The binder covered a mostly helical surface of a bacterial ABM domain-containing protein. Glycines and threonines left the target's backbone accessible along part of this surface, with hydrophobic side chains and a few polar ones nearby. The binder, an 88-residue minibinder, met it mainly through its second and third helices.

Target sequence: MKDQEITVVYKWTAKAEKGNELKAIYEQVEKQMKENEPGALRVDCFFNESTGVLLVLDLFKDSDALGFHLGTTAAGHFPELLQIAQPGPFLFCGEVPEQLQQAAIGMGLDATFAPKAFGFERSIV

Starting binder sequence: MSKKERIVKALKKLVEKAKEKGSPAKFPLIVLAAYGELFGEESFLEYLERALEFFYKNNLKIFEEIEEAAKEAEEFGEIVREVREKYR

Computed backbone of the complex, before any changes:
Amino acid sequence: MKDQEITVVYKWTAKAEKGNELKAIYEQVEKQMKENEPGALRVDCFFNESTGVLLVLDLFKDSDALGFHLGTTAAGHFPELLQIAQPGPFLFCGEVPEQLQQAAIGMGLDATFAPKAFGFERSIV
Amino acid sequence: MSKKERIVKALKKLVEKAKEKGSPAKFPLIVLAAYGELFGEESFLEYLERALEFFYKNNLKIFEEIEEAAKEAEEFGEIVREVREKYR
């Protein structure tokens, strides 16, 4: 079950004076993911005011959930994000099928892919 | 050729046309075509409908760009029209 999970770690760097707009757009991204994407298991957004960098961590249940996110919430917001921020890099961690790798590249994500090698997760009771 | 295979082939053509026109529909179309290559027909058609419903409800501008592109694709265009009719 969990060995099918996919993590994406990525950033958007706001253009000059666009940091608040970048954050506002990503609040909508988070909302749409929460409302429409039950396979999006975790989304964390971290913003550095001095650099204008938004760091995002997404956790998806599997490649199906990743593909749905890429094709809906992500694709829908990408045009407006590109006007106000620089994307990337996007680090895809896990077993991402070649077809989705090519889609991410075709969208212009500056994507890197690495399957899981090893790791652990500590359960919190 | 199955219905999925015909729709995926059409989606790939629409991606190229959307790129040429600078249409933002290229982004969802790229991923929808990849979906069809990756998943079986029932799963693909279900996710296609859900993705279109997502855009109709959450990003009508993008839905309309997809709708315009879909005029050139018979079977994909039918699905797009069905989604719009569902929410009248």

All structures and binding outcomes here were computed, not measured. Each mutant was made from and compared with the parent, the best design up to that point, and its changes were carried forward only if predicted binding improved.

## Mutant 1: F55Y and N58T

Together, F55Y and N58T in helix 3 decreased predicted affinity. Binder Phe55 had rested against target Gly71, Thr72 and Gly76, and tyrosine kept those contacts while adding hydrogen bonds to their backbone. Binder position 58 only grazed the target in either form. The contacts did not explain the loss, and neither change could be blamed alone.

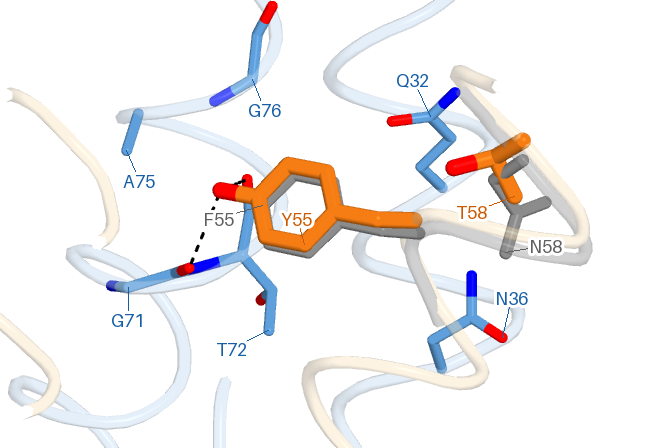
F55Y and N58T near target Gln32, Gly71, Thr72 and Gly76, with old side chains in gray, new ones in orange and target residues in blue. Here and below, any dashes link polar atoms that lie close in one sampled model; the description keeps to bonds found in a majority of the models.

## Mutant 2: F27V

Computed binding went down sharply with F27V. From helix 2, binder Phe27 had spanned target Ala75, Phe78, Pro79 and Met107. Valine reached only Ala75 and Met107, probably leaving much of this hydrophobic patch uncovered.

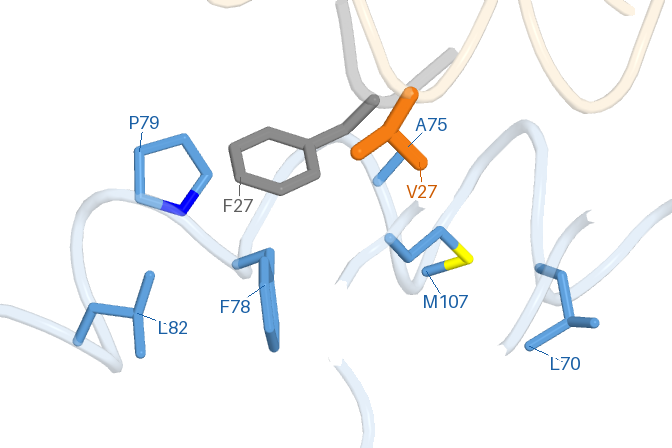
F27V beside target Ala75, Phe78, Pro79 and Met107.

## Mutant 3: F54E

F54E was predicted to weaken binding greatly. The ring on helix 3 had lain across target Gln32, Asn36, Thr72 and Thr73, whereas glutamate held only Asn36. Its hydrogen bond there apparently could not repay the lost coverage and the cost of drawing a charge out of water.

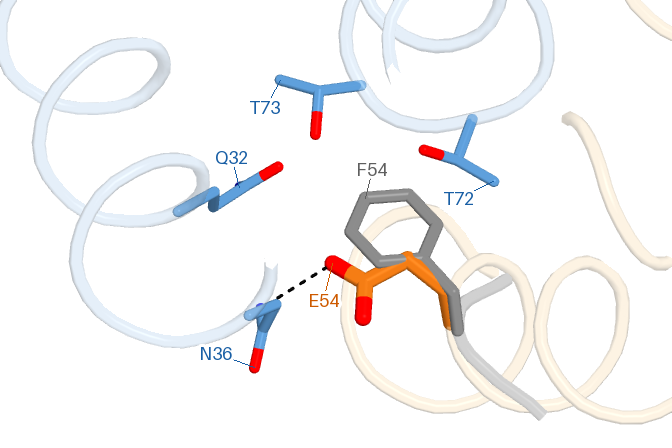
F54E with target Gln32, Asn36, Thr72 and Thr73.

## Mutant 4: F54L

The F54L mutant was predicted to bind more weakly. Leucine kept target Asn36 and Thr72 and reached Phe68, but gave up Gln32 and Thr73. A nonpolar side chain seemed to replace the ring better than glutamate had, though still incompletely.

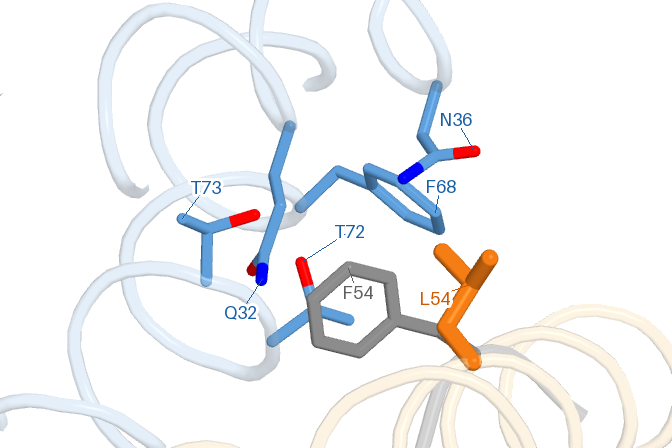
F54L among target Gln32, Asn36, Phe68, Thr72 and Thr73.

## Mutant 5: F39M

F39M, in a binder loop, left predicted affinity essentially unchanged. Both side chains merely brushed target Asp64. Nearby, binder Tyr35 traded its hydrogen bond to that aspartate for contact with target Leu100.

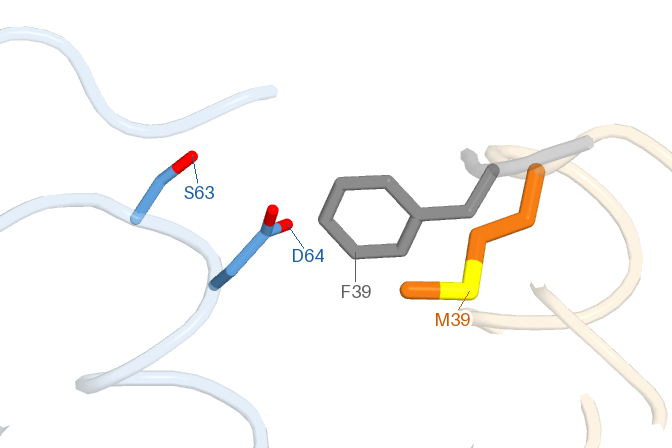
F39M next to target Ser63 and Asp64.

## Mutant 6: F55T

With F55T, predicted affinity decreased steeply. Threonine made no lasting contact where phenylalanine had covered target Gly71, Thr72 and Gly76. Glycines let a flat ring lie close to a helix backbone, and threonine was probably too short to reach that surface.

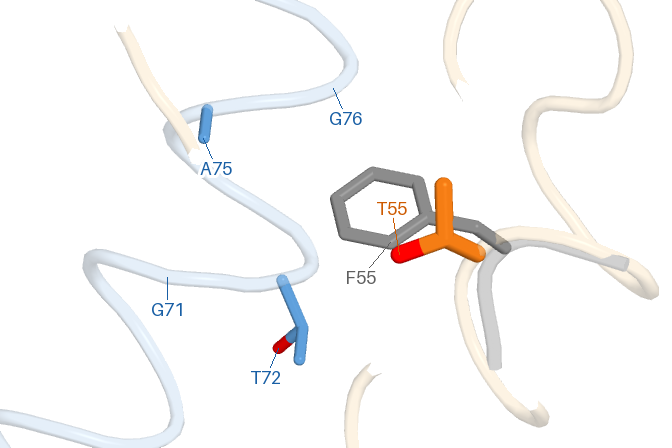
F55T opposite target Gly71, Thr72, Ala75 and Gly76.

## Mutant 7: F27L

F27L was predicted to weaken binding. Leucine retained target Ala75, Phe78, Pro79 and Met107, although binder Pro24 lost touch with target Pro79. The penalty was smaller than for valine, suggesting that reach mattered and that a broad ring filled the patch better still.

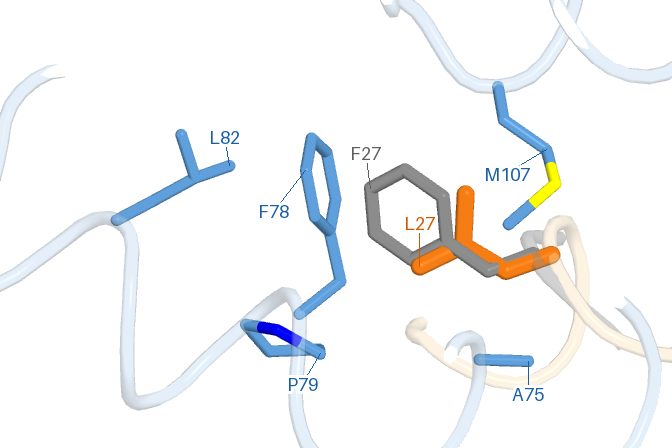
F27L with target Ala75, Phe78, Pro79, Leu82 and Met107.

## Mutant 8: I62M

Computed binding went up with I62M in helix 4. Isoleucine had only skimmed target Gly76 and Pro79, while methionine settled against both. Its longer, unbranched chain likely closed a gap at the edge of the interface. This mutant became the parent.

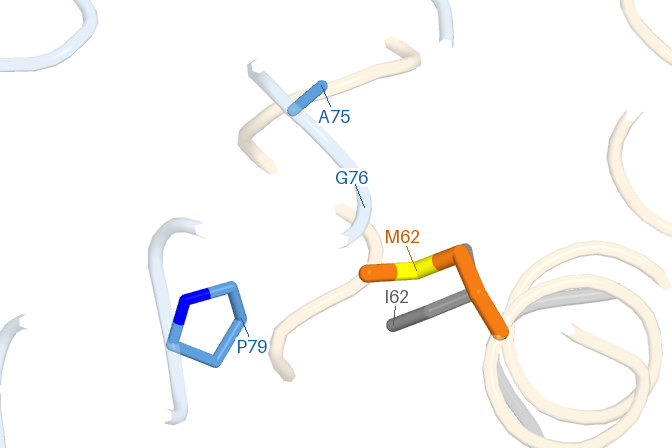
I62M near target Ala75, Gly76 and Pro79.

## Mutant 9: L32F

L32F in helix 2 increased predicted affinity and was carried forward. Leucine had made no consistent target contact, and phenylalanine made only a glancing one with target Gly71, too little to explain the gain.

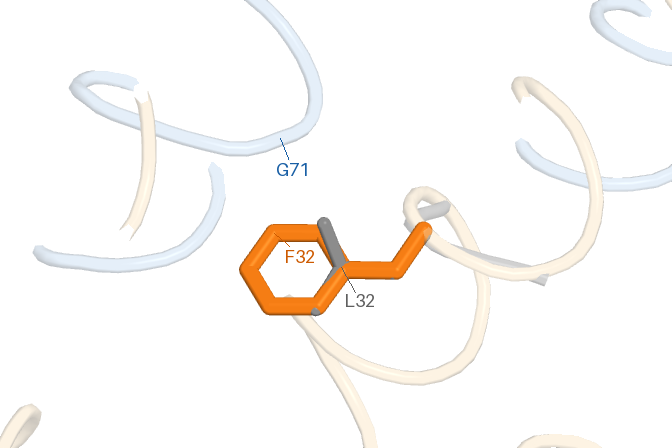
L32F beside target Gly71.

## Mutant 10: F32N and R50M

Combining F32N with R50M left computed binding about level. Binder Asn32 lost the faint contact with target Gly71, while Met50 in helix 3 leaned on target Phe68 as arginine had. That contact apparently needed no positive charge, though the two changes could have offset each other.

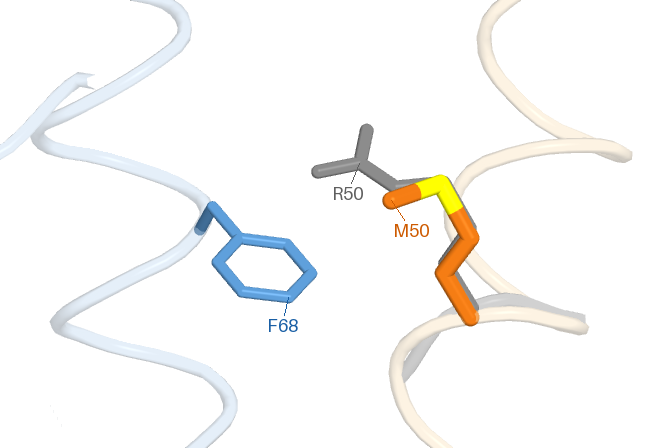
R50M alongside target Phe68.

## Mutant 11: Y35M and F54Y

The mutant carrying Y35M and F54Y was predicted to bind more tightly and became the parent. In helix 2, Met35 exchanged tyrosine's hydrogen bond to target Asp64 for nonpolar contact with target Gly67 and Leu100. Binder Tyr54 preserved the ring's contacts and added a hydrogen bond to target Gln32, and binder Tyr47 now also rested against target Gly67. Either change, or both, could have supplied the gain.

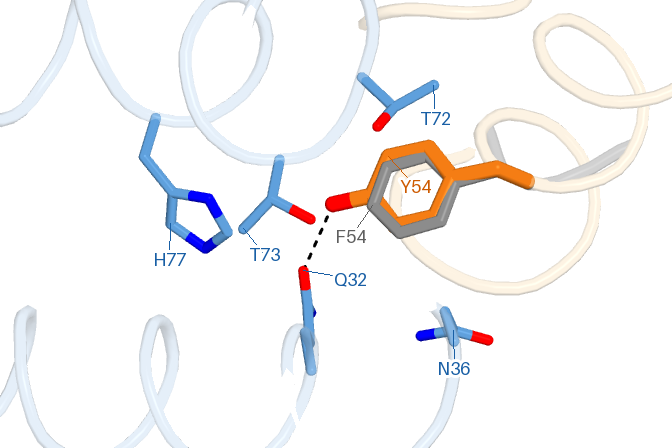
F54Y with target Gln32, Asn36, Thr72, Thr73 and His77.

## Mutant 12: F32I

F32I made no appreciable difference to predicted affinity. Isoleucine lacked the ring's light touch on target Gly71, and binder Leu38 lost contact with target Leu100. The parent kept Phe32, but its ring appeared dispensable despite the earlier gain.

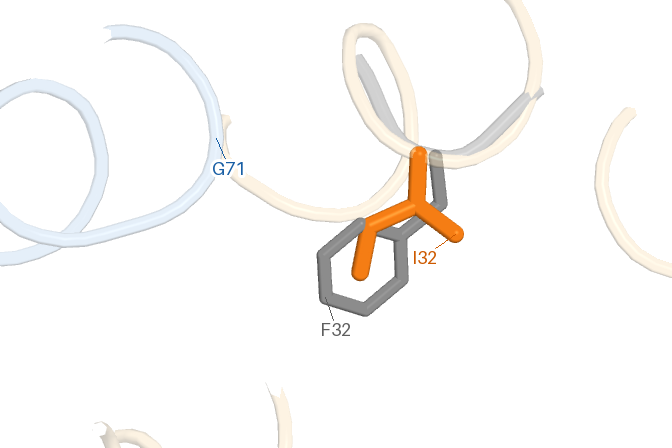
F32I near target Gly71.

## Mutant 13: F27Y

Computed binding held roughly steady with F27Y. Tyrosine covered target Ala75, Phe78, Pro79 and Met107, missing only Leu82, which binder Phe27 reached in this parent. The patch seemed to accept either aromatic ring.

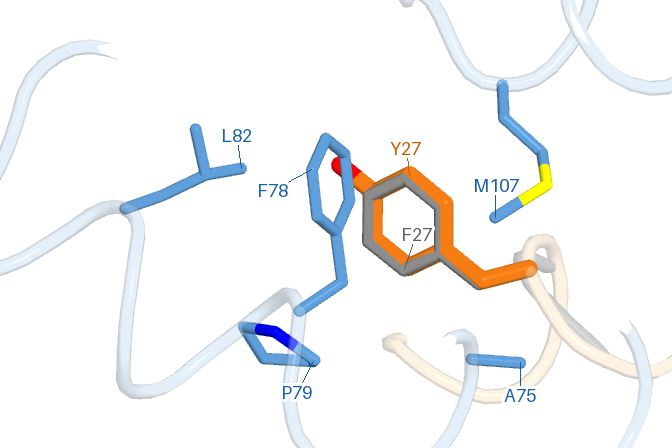
F27Y among target Ala75, Phe78, Pro79, Leu82 and Met107.

## Mutant 14: A51Y

Predicted affinity decreased with A51Y in helix 3. Alanine had scarcely met target Phe68 and Thr72. Tyrosine pressed against both, plus Gly67 and Gly71, and hydrogen-bonded to the backbone of Gly67 and Phe68. However, binder Tyr47 lost its hold on target Gly67, bonding to Asp64 instead, and binder Met35 lost target Leu100. The added bulk probably displaced useful neighbors.

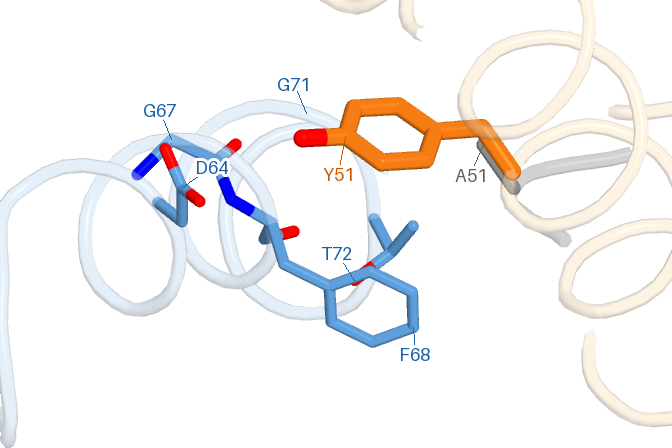
A51Y with target Asp64, Gly67, Phe68, Gly71 and Thr72.

## Mutant 15: F27V and F55N

Pairing F27V with F55N sent computed binding far down. Binder Val27 lost target Pro79 and Leu82, while binder Asn55 replaced the ring's broad contact with a hydrogen bond to the backbone of target Gly71. Binder Asn59 also lost its bond to target Gly76. F27V had been very costly alone in an earlier parent, so the share owed to F55N was unclear.

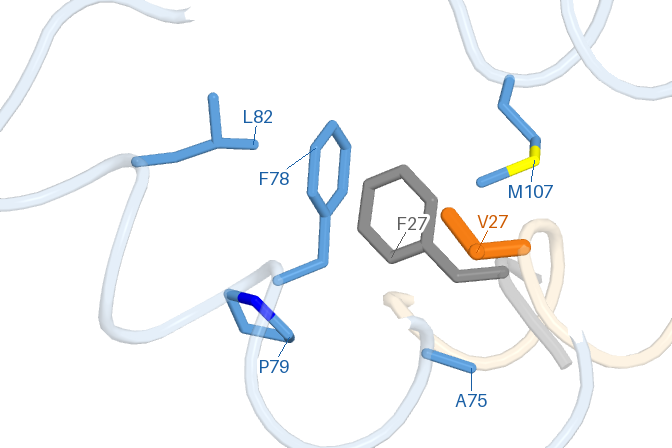
F27V facing target Ala75, Phe78, Pro79, Leu82 and Met107.

## Mutant 16: I30F

The I30F mutant was predicted to bind more weakly. Isoleucine in helix 2 had sat against target Ala103 and Met107, and phenylalanine swapped Met107 for Gly106. Binder Ala34 also parted from target Gln99, suggesting that the ring fitted this space poorly.

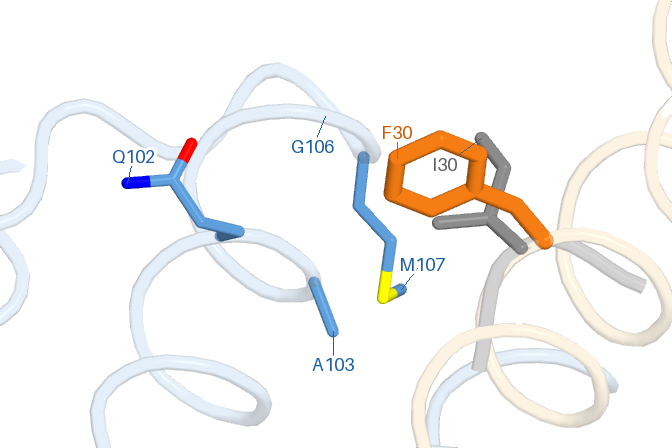
I30F near target Gln102, Ala103, Gly106 and Met107.

## Mutant 17: F55Q

F55Q decreased predicted affinity. Glutamine hydrogen-bonded to the backbone of target Gly71 and Thr72, but lay snugly against only Thr72, and binder Tyr54 covered less of target Gln32. Backbone hydrogen bonds appeared to be a poor substitute for the ring's flat face.

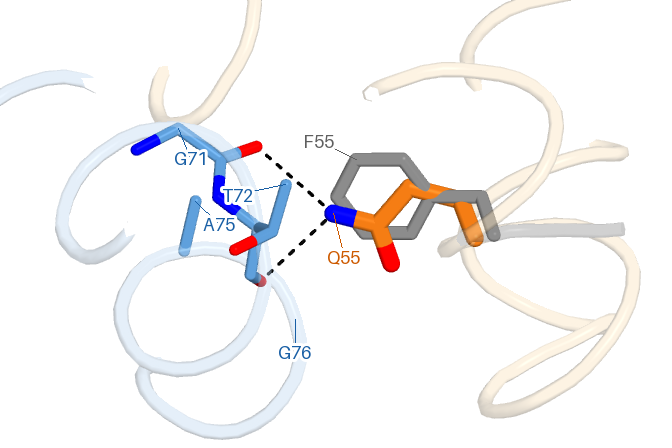
F55Q beside target Gly71, Thr72, Ala75 and Gly76.

## The final design

Mutant 11 was the best design overall. It carried L32F, Y35M, F54Y and I62M, and was predicted to bind far more tightly than the start, with a confidently modelled interface.

Final binder sequence: MSKKERIVKALKKLVEKAKEKGSPAKFPLIVFAAMGELFGEESFLEYLERALEYFYKNNLKMFEEIEEAAKEAEEFGEIVREVREKYR

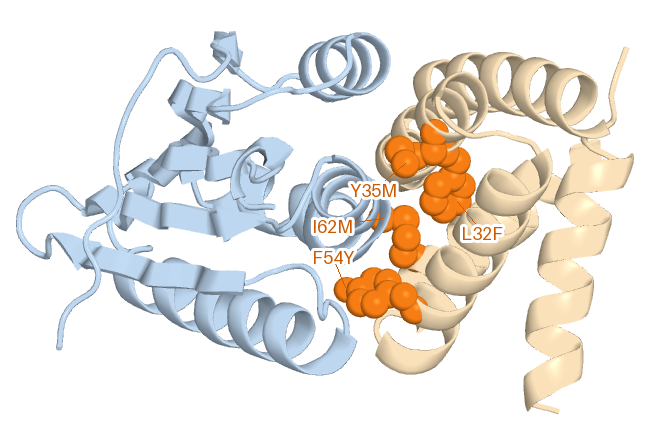
The final complex, with the target in pale blue, the binder in pale orange and side chains that differ from the start as orange spheres.

## What the predictions favored

The predictions favored aromatic rings at binder positions 27, 54 and 55. Position 27 took phenylalanine or tyrosine against the hydrophobic patch around target Phe78, Pro79 and Met107. Position 54 called for a ring across target Gln32, Asn36, Thr72 and Thr73, with tyrosine tested only alongside Y35M. Position 55 did best with phenylalanine over target Gly71, Thr72 and Gly76.

Around these anchors, computed binding favored methionine's reach at binder position 62, isoleucine over phenylalanine at 30, and alanine over tyrosine at 51. Positions 32 and 39, and possibly 50, were more tolerant, although phenylalanine outdid leucine at 32. The changes to avoid were shrinking an anchor, replacing its ring with a polar or charged side chain, and adding bulk at 30 or 51. Several such mutants gained hydrogen bonds and still lost predicted affinity.